Student: The target is a DUF4249 family protein from Bacteroidia: MMIKTLKLFLLTTLIFITGCNGDVFVDDFLPGGHEEITISENDNIKEINFKSDNWNLYNVVCEKDYLFANAYTLDGELTHLPFDEKELGTVHYTSDYIDFYVEKVSGNKLKVTLNENLHNENAELLIIVGNEYKQEYIKMVLAPTSKYQIDSVVYDWGKFEIYEGNLKEMENLIVYNKFSSSPVTIKVYPFRKSTHEISFYDPTLTWDKEVFSRLFGIPLPEIIIPDIVDSKPVLNETKVTFGIRNQQLKTDLDKELFVDVTIDGFDNRKISVFNLVRIYTVPYSIYLSNAKTGKHRIFKGVLHSEEPIDYLILKQVLDEN

The starting minibinder is: KVPVVTGGDDLEDQLEFLEKLIKYQKKKIKKNKDDDDEREKDKEILKLLKEAYKEVEEELEKQ

The predicted pose of the binder on its target:
């Protein structure tokens, strides 16, 4: 909602540009209507030629994102939009997913250079140019570009923590056998509901498959996480998907394992089924790069693992009456 | 009949397993002193472990 409102506000504000100048007889600085111009990764530079030099670049807006703009003179000094009259320069437009440049390379030419469009579809730009007498709009389409890949995962072993005695109650049931002389035997399956749970904690990320697919494409990348050998972390071949905050791994536990539990005659018991759970946490740093653009990113968070490794079944005496 | 404990039929192994769990549970209760609901659950589990330990100990003494 706010992004759509901001885009409308920016467009409306730019339309209010009016004034008087000595160029009243040069109405068209562009050819008539513009065809849609598409920029892609493999053809990432497009030029727009103008009939005259009596115009300025006012701004560029994007339908999909709010853009942050940094404008520079030819000497690399920070400046503003619109540029001063007849001044040349470059504007660097960025968002979380988009990166491109617009250069006023001469009085009658703009050059657009696409660096990055991580959206999974085309992103439409509206280039706003004008003078005191009129504004013109040039539609341009950015095709999707190459995605990031994970270069490495680094764990902070100095902050690795492990807890191997935690009991998790999986289920309980009550067997009322107080008024029968016959013992009752039930089958209890201690691992049938057991899951090995993996969680990522990084509050700076939106843990949404669509959001992560913009960064990495599909399928989402896998990373190796620690196994535990003799209470110590070891990096073997255990993989999880990065981009899914909470996920379950297969366990080696036999889900068909059962224990016969007998309640004697004239006895009431509560049967409590626990799993013994191994828990670890470890901070991570995940290093990414985009091979086409040379850009890098780092994600830092905490990995949490909760793995059932054994069971405990307890029979509790219930009070009389 | 004694509590069922994973890992075997040897009552001495069951006592050792329960002793380790009791030690861990006591440390967990001490660490979680600021969460009344969590600590009450942990205390209930500790009581169950101690009761199980006593029952296994009594059964072992009959052998």
């Amino acid at each position: 909602m706010m992004i759509k409102t901001l885009k409308l506000f920016l467009l409306t504000t730019l339309i209010f540009i009016t004034g008087c100048n000595g160029d009243v007889f040069v109405d068209d600085f562009l050819p008539g209507g513009h065809e849609e111009i598409t920029i892609s990764e493999n053809d990432n530079i497009k030029e727009i030629n103008f009939k005259s030099d009596n115009w300025n670049l006012y701004n560029v807006v994007c339908e999909k994102d709010y853009l942050f703009a940094n404008a520079y003179t030819l000497d690399g000094e920070l400046t503003h939009l619109p540029f001063d009259e007849k001044e040349l320069g470059t504007v660097h437009y960025t968002s979380d997913y988009i990166d491109f440049y617009v250069e006023k390379v001469s009085g009658n030419k703009l050059k657009v250079t696409l660096n990055e469009n991580l959206h999974n579809e085309n992103a439409e730009l509206l280039i706003i140019v004008g003078n005191e007498y009129k504004q013109e709009y040039i539609k341009m389409v950015l095709a999707p570009t190459s995605k990031y890949q994970i270069d490495s995962v680094v764990y902070d072993w100095g902050k690795f923590e492990i807890y191997e005695g935690n009991l998790k109650e999986m289920e309980n049931l009550i067997v009322y056998n107080k008024f029968s002389s016959s013992p009752v035997t039930i089958k209890v399956y201690p691992f049938r509901k057991s899951t090995h749970e993996i969680s990522f904690y990084d509050p700076t990320l939106t843990w949404d498959k669509e959001v992560f697919s913009r960064l990495f494409g599909i399928p989402l990348p896998e990373i190796i996480i620690p196994d535990i050998v003799d209470s110590k972390p070891v990096l073997n071949e255990t993989k999880v998907t990065f981009g899914i905050r909470n996920q379950q791994l297969k366990t080696d536990l036999d889900k068909e394992l059962f224990v016969d539990v007998t309640i004697d005659g004239f006895d009431n018991r509560k049967i409590s089924v626990f799993n013994l759970v191994r828990i670890y946490t470890v901070p991570y740093s995940i290093y990414l790069s985009n091979a086409k653009t040379g850009k890098h990113r780092i994600f830092k968070g905490v990995l949490h693992s909760e793995e059932p490794i054994d069971y405990l079944i307890l029979k509790q005496v219930l009070d009389e009456n | 009949k004694v509590p069922v404990v994973t890992g075997g039929d040897d009552l001495e192994d069951q006592l050792e397993f329960l002793e380790k769990l009791i030690k861990y549970q006591k440390k967990k209760i001490k660490k979680n002193k600021d969460d009344d609901d969590e600590r009450e659950k942990d205390k209930e589990i500790l009581k169950l472990l101690k009761e199980a330990y006593k029952e296994v100990e009594e059964e072992l003494e009959k052998q």

Where do they meet?

Tutor: Mostly on target strands, at Y163–L167, F274, L276 and D310–V317. The binder brings an N-terminal strand and two helices. Its residues run from 1 to 63, so all higher numbers belong to the target. Every structure and outcome here is computed, and nothing is measured.

Student: What does P3→Y do in the binder's strand?

Tutor: It is predicted to be harmless, with no real gain. Proline only grazes target I313 and L314. Tyrosine rests against R269 and K315 and makes a backbone hydrogen bond with K315, while binder K1 makes one with V317. These additions leave the ranking unmoved, so the starting design stays the current lead.

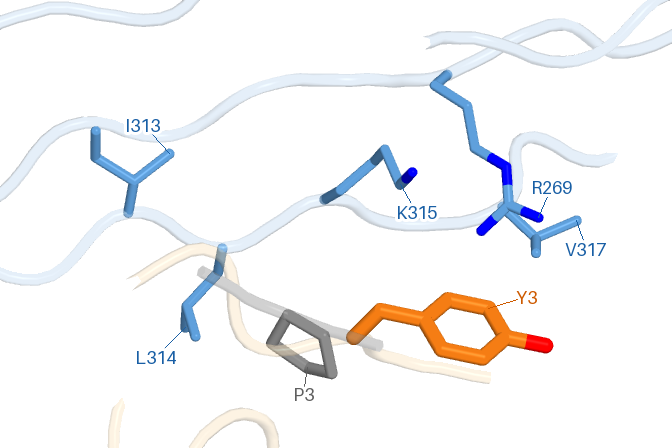
P3→Y near target R269, K315 and V317, with the old side chain gray, the new one orange and target residues blue. These views use one predicted model apiece and draw its polar contacts as dashes; a bond that most other predictions lack is treated as absent in the text.

Student: And I45→T, in the second helix?

Tutor: That ranks worse. Isoleucine packs against target F274, whereas threonine only brushes F274 and L167. A smaller, polar side chain probably covers this hydrophobic patch less well.

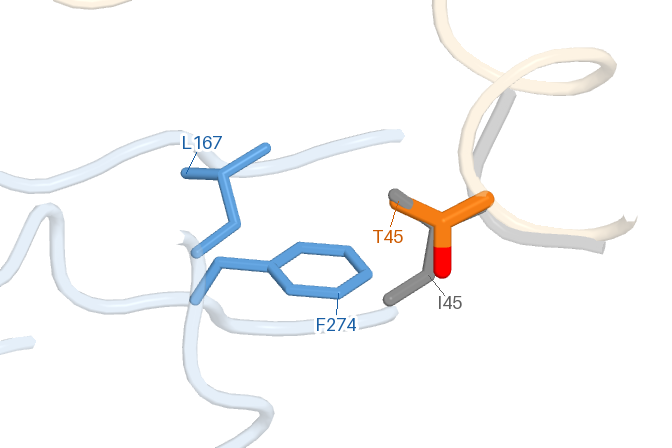
I45→T beside target L167 and F274.

Student: How about L21→Y, in the first helix?

Tutor: It is computed to be unfavorable. Tyrosine turns leucine's light contacts with target G165, L167 and L276 into firmer packing. Binder Y24 gains a backbone hydrogen bond to Y163, but K31 loses its bond there. Perhaps the bulky ring disturbs how the helix sits.

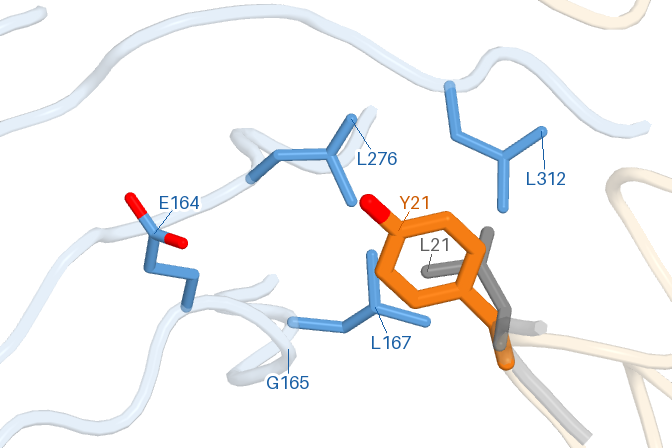
L21→Y near target G165, L167 and L276.

Student: What happens with F17→Y + L21→F?

Tutor: The pair is predicted to bind more weakly. Binder 17 leaves target L276 to pack on L312 and hydrogen-bond to D310, while F21 settles against L167 and L276. A ring at 21 again accompanies a loss, though either substitution could be responsible.

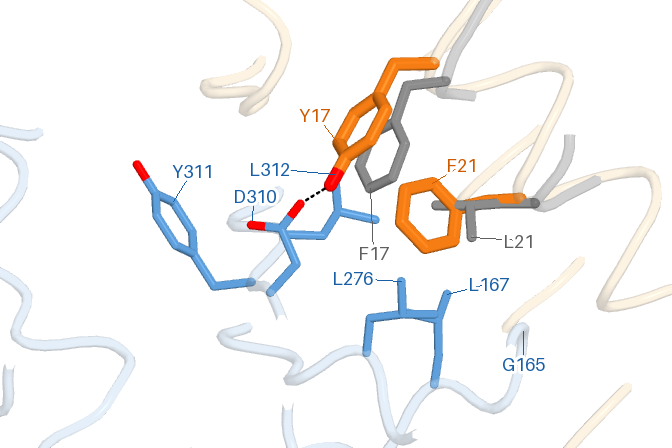
F17→Y + L21→F near target L167, L276, D310 and L312.

Student: And F17→W + L18→D?

Tutor: That ranks far worse. F17 lies against target L276 and L18 grazes L312 beforehand, but the variant has no reliable placement, so its contacts are unknown. Extra bulk or a charge beside this hydrophobic surface could each be the cause.

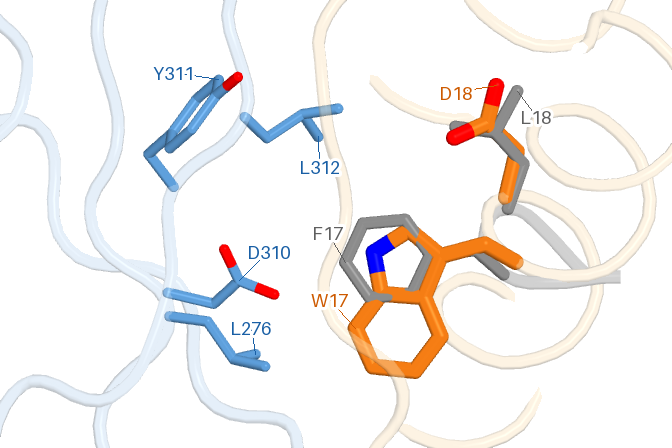
F17→W + L18→D with target L276, D310, Y311 and L312.

Student: What about P3→T?

Tutor: It is predicted to bind more tightly and becomes the current lead. Threonine packs against target K315 and bonds to its backbone. Binder K1 pairs with V317 and V2 meets L314 and Q316, although the F17–L276 contact and K31–Y163 bond disappear. Unlike proline, threonine has a backbone NH for strand pairing. But tyrosine forms those bonds too without a gain, so threonine's compact, β-branched shape may also matter.

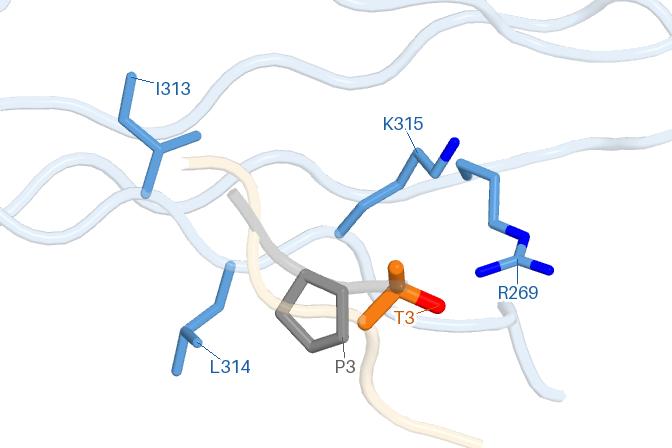
P3→T near target R269, I313, L314 and K315.

Student: On that design, how does V2→T + Y24→N fare?

Tutor: It is inferior by the score. Binder 2 keeps target L314 but loses Q316. Asparagine at 24 retains the backbone bond to Y163 and packing on Y163 and G165, but drops E164. Reduced packing may be the cost, though F17 regains L276.

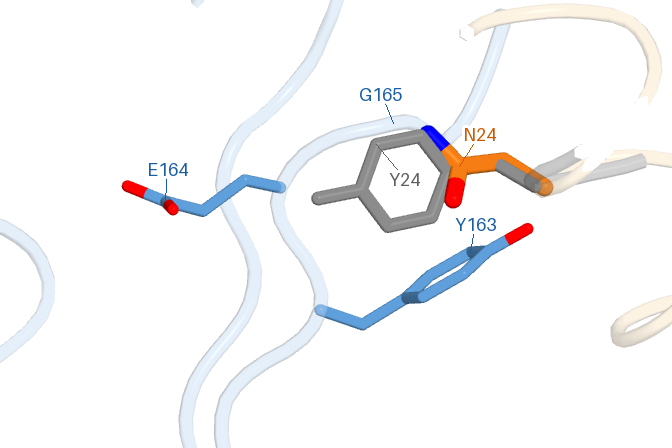
Y24→N beside target Y163, E164 and G165.

Student: And V2→E + Y24→F?

Tutor: This is predicted to be harmful. Glutamate keeps target Q316 but loses L314, a hydrophobic partner better suited to valine. F24 packs only on G165, without the bond to Y163. The K1–V317 bond and V5's contact with target V261 also go, suggesting a loosened strand.

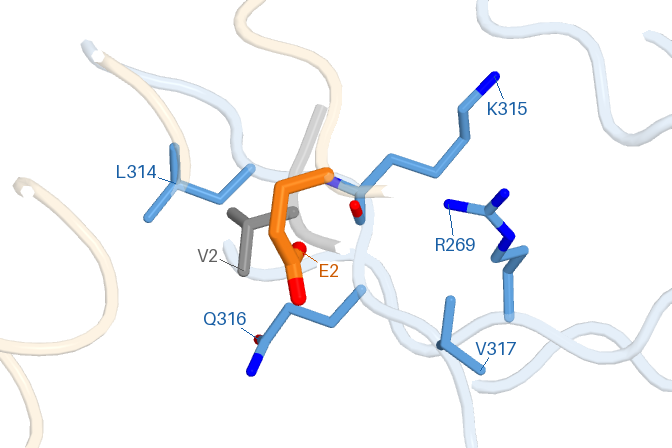
V2→E near target L314, Q316 and V317.

Student: What does K28→L do, in the first helix?

Tutor: It ranks about the same, so the current lead stands. Lysine's hydrogen bond to target N166 gives way to a faint leucine contact, and F17 regains L276. That bond seems dispensable.

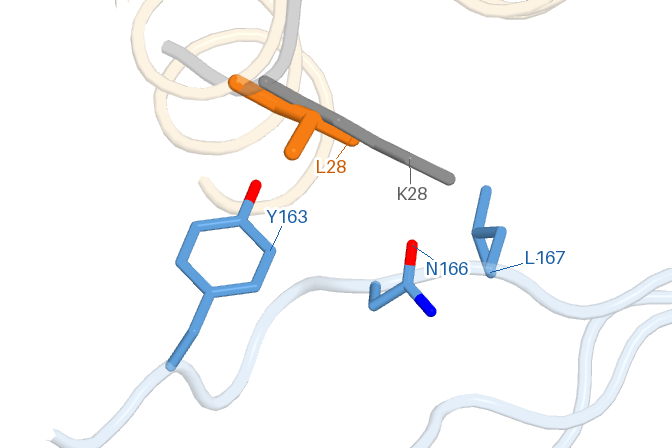
K28→L near target Y163, N166 and L167.

Student: How about V4→R + L48→V?

Tutor: The pair is computed to be strongly unfavorable. V4 lightly touches target L312–L314, whereas arginine bonds to the backbone of I313. In the second helix, V48 keeps Q316 and adds L314. However, the V2–L314, V5–V261 and Y24–Y163 backbone interactions suffer: the first two lose packing and the last its hydrogen bond. A long, charged side chain may unsettle the strand, but the substitutions cannot be separated.

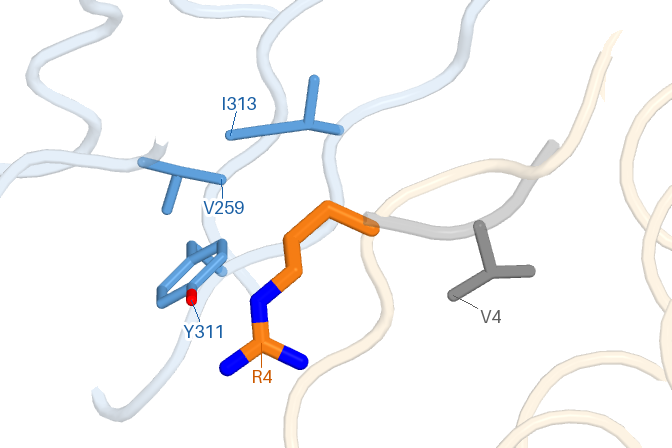
V4→R near target V259, Y311 and I313, with the old binder laid onto the new pose.

Student: And V2→E + F17→A?

Tutor: It is predicted to bind much more weakly. E2 gives up target L314 and Q316 and merely skims K315. Alanine loses F17's packing on L312 and finds no lasting partner. The binder shifts, and its backbone bonds with K315 and V317 break. Removing hydrophobic contacts from both strand and helix plausibly leaves it poorly anchored.

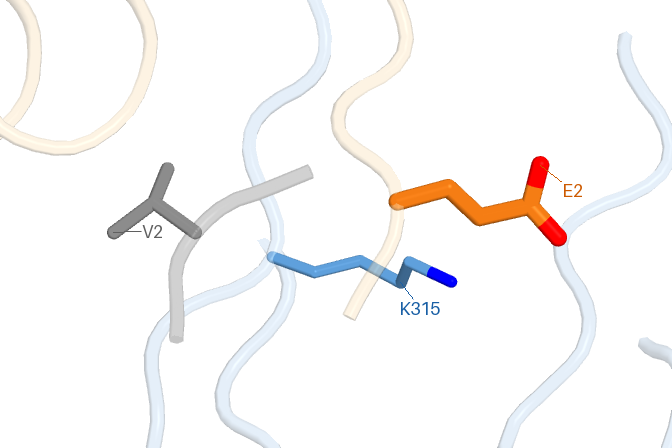
V2→E near target K315, with the old binder laid onto the new pose.

Student: What about K1→I + Y24→N?

Tutor: That ranks worse. Isoleucine preserves the backbone bond with target V317, while N24 again lacks tyrosine's contact with E164. F17 regains L276, but L21 loses it and V2 loses Q316. Both pairs containing N24 decline, which casts suspicion on it without isolating it.

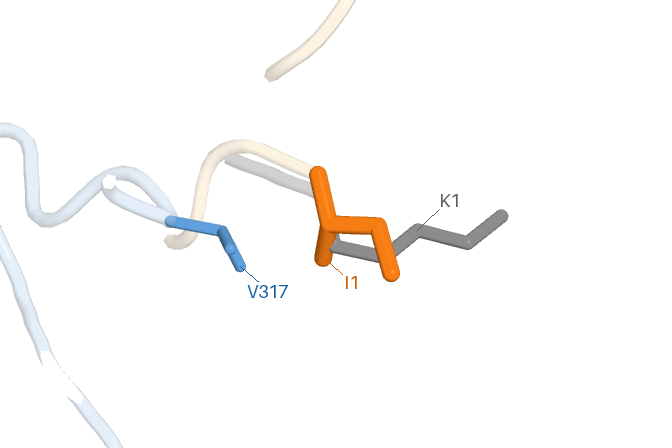
K1→I beside target V317.

Student: And K20→L + K27→R, in the first helix?

Tutor: The pair is superior by the score and becomes the current lead. Neither position touches the target consistently before or after, so the contacts do not explain the gain.

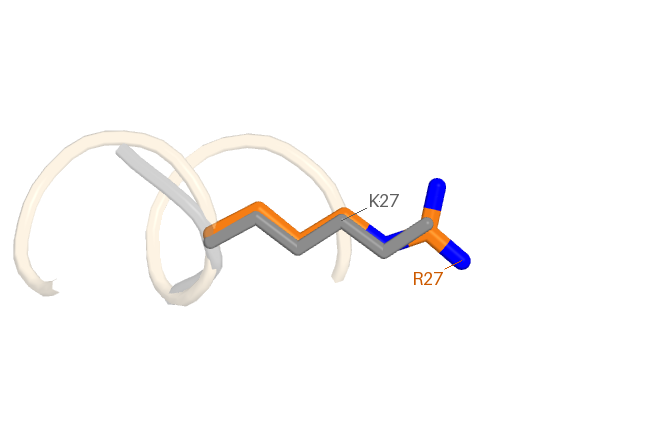
K27→R, with no target residue close enough to be drawn.

Student: How does L21→V + Y24→G fare on top of that?

Tutor: It is predicted to be helpful and is carried forward. Binder 21 moves from target L276 and L312 to L167. Glycine gives up tyrosine's packing and bond to Y163, only grazing G165 and N166. The V2–Q316, V5–V261 and K28–N166 contacts go too. Meanwhile V4 gains L314, G7 makes a backbone bond to Y311, and F17 reaches D310. Smaller side chains may let the binder settle differently, though neither earns the credit alone.

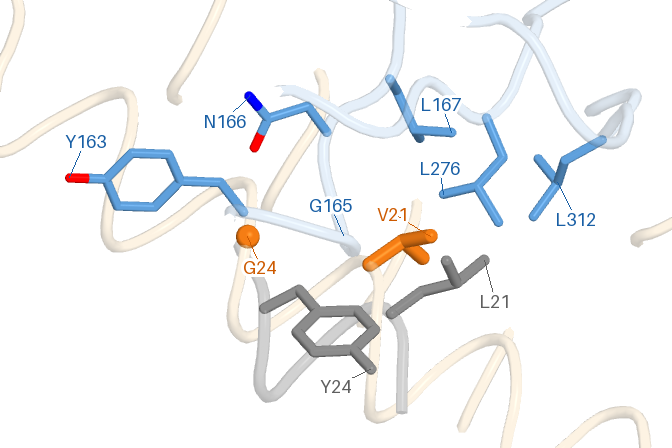
L21→V + Y24→G near target Y163, G165, N166, L167, L276 and L312.

Student: And K1→Y + V5→M?

Tutor: The computed effect is neutral, and the current lead stays. Both positions keep their backbone bonds, with target V317 and I313 respectively. Methionine adds packing on V261 and I313, perhaps offset by losing the V4–L312 contact and G7–Y311 bond.

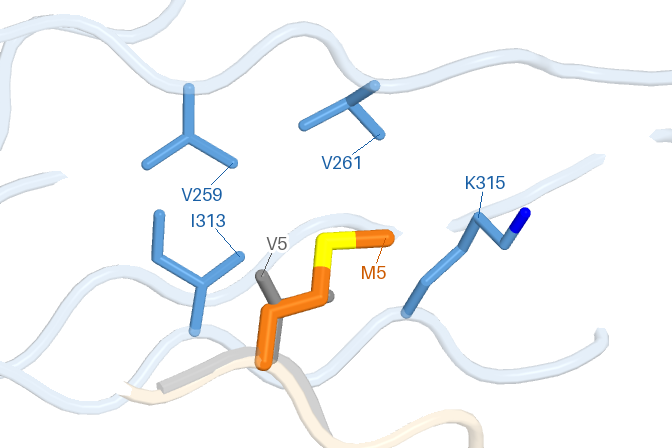
V5→M near target V259, V261, I313 and K315.

Student: Which design is best overall?

Tutor: The one carrying P3→T + K20→L + L21→V + Y24→G + K27→R. It ranks far better than the start, with a confidently predicted interface: KVTVVTGGDDLEDQLEFLELVIKGQKRKIKKNKDDDDEREKDKEILKLLKEAYKEVEEELEKQ

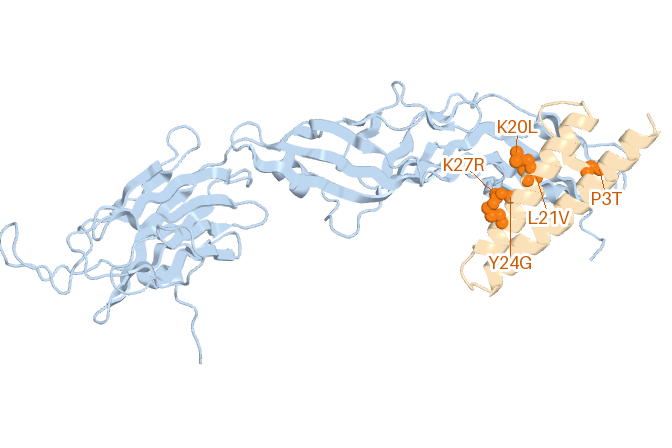
The final complex, with the target pale blue, the binder pale orange and side chains that differ from the start as orange spheres.

Student: So what does this target want from a binder?

Tutor: The predictions favor a strand that pairs through its backbone, with binder 1, 3 and 5 bonding to target V317, K315 and I313, and the following loop to Y311. Threonine suits position 3, and valines at 2 and 4 cover L314 and L312.

On the helices, they favor hydrophobic contacts: F17 against L276 and L312, V21 and L49 against L167, I45 against F274, and L48 against Q316. Small residues at 21 and 24 do well together. In this final model, L20 also reaches E164 and G165, and R27 reaches Y163.

They argue against tyrosine at 21 and threonine at 45. On evidence from paired substitutions only, they also discourage charges at 2, 4 and 18, replacing F17, and putting phenylalanine at 21 or 24 or asparagine at 24.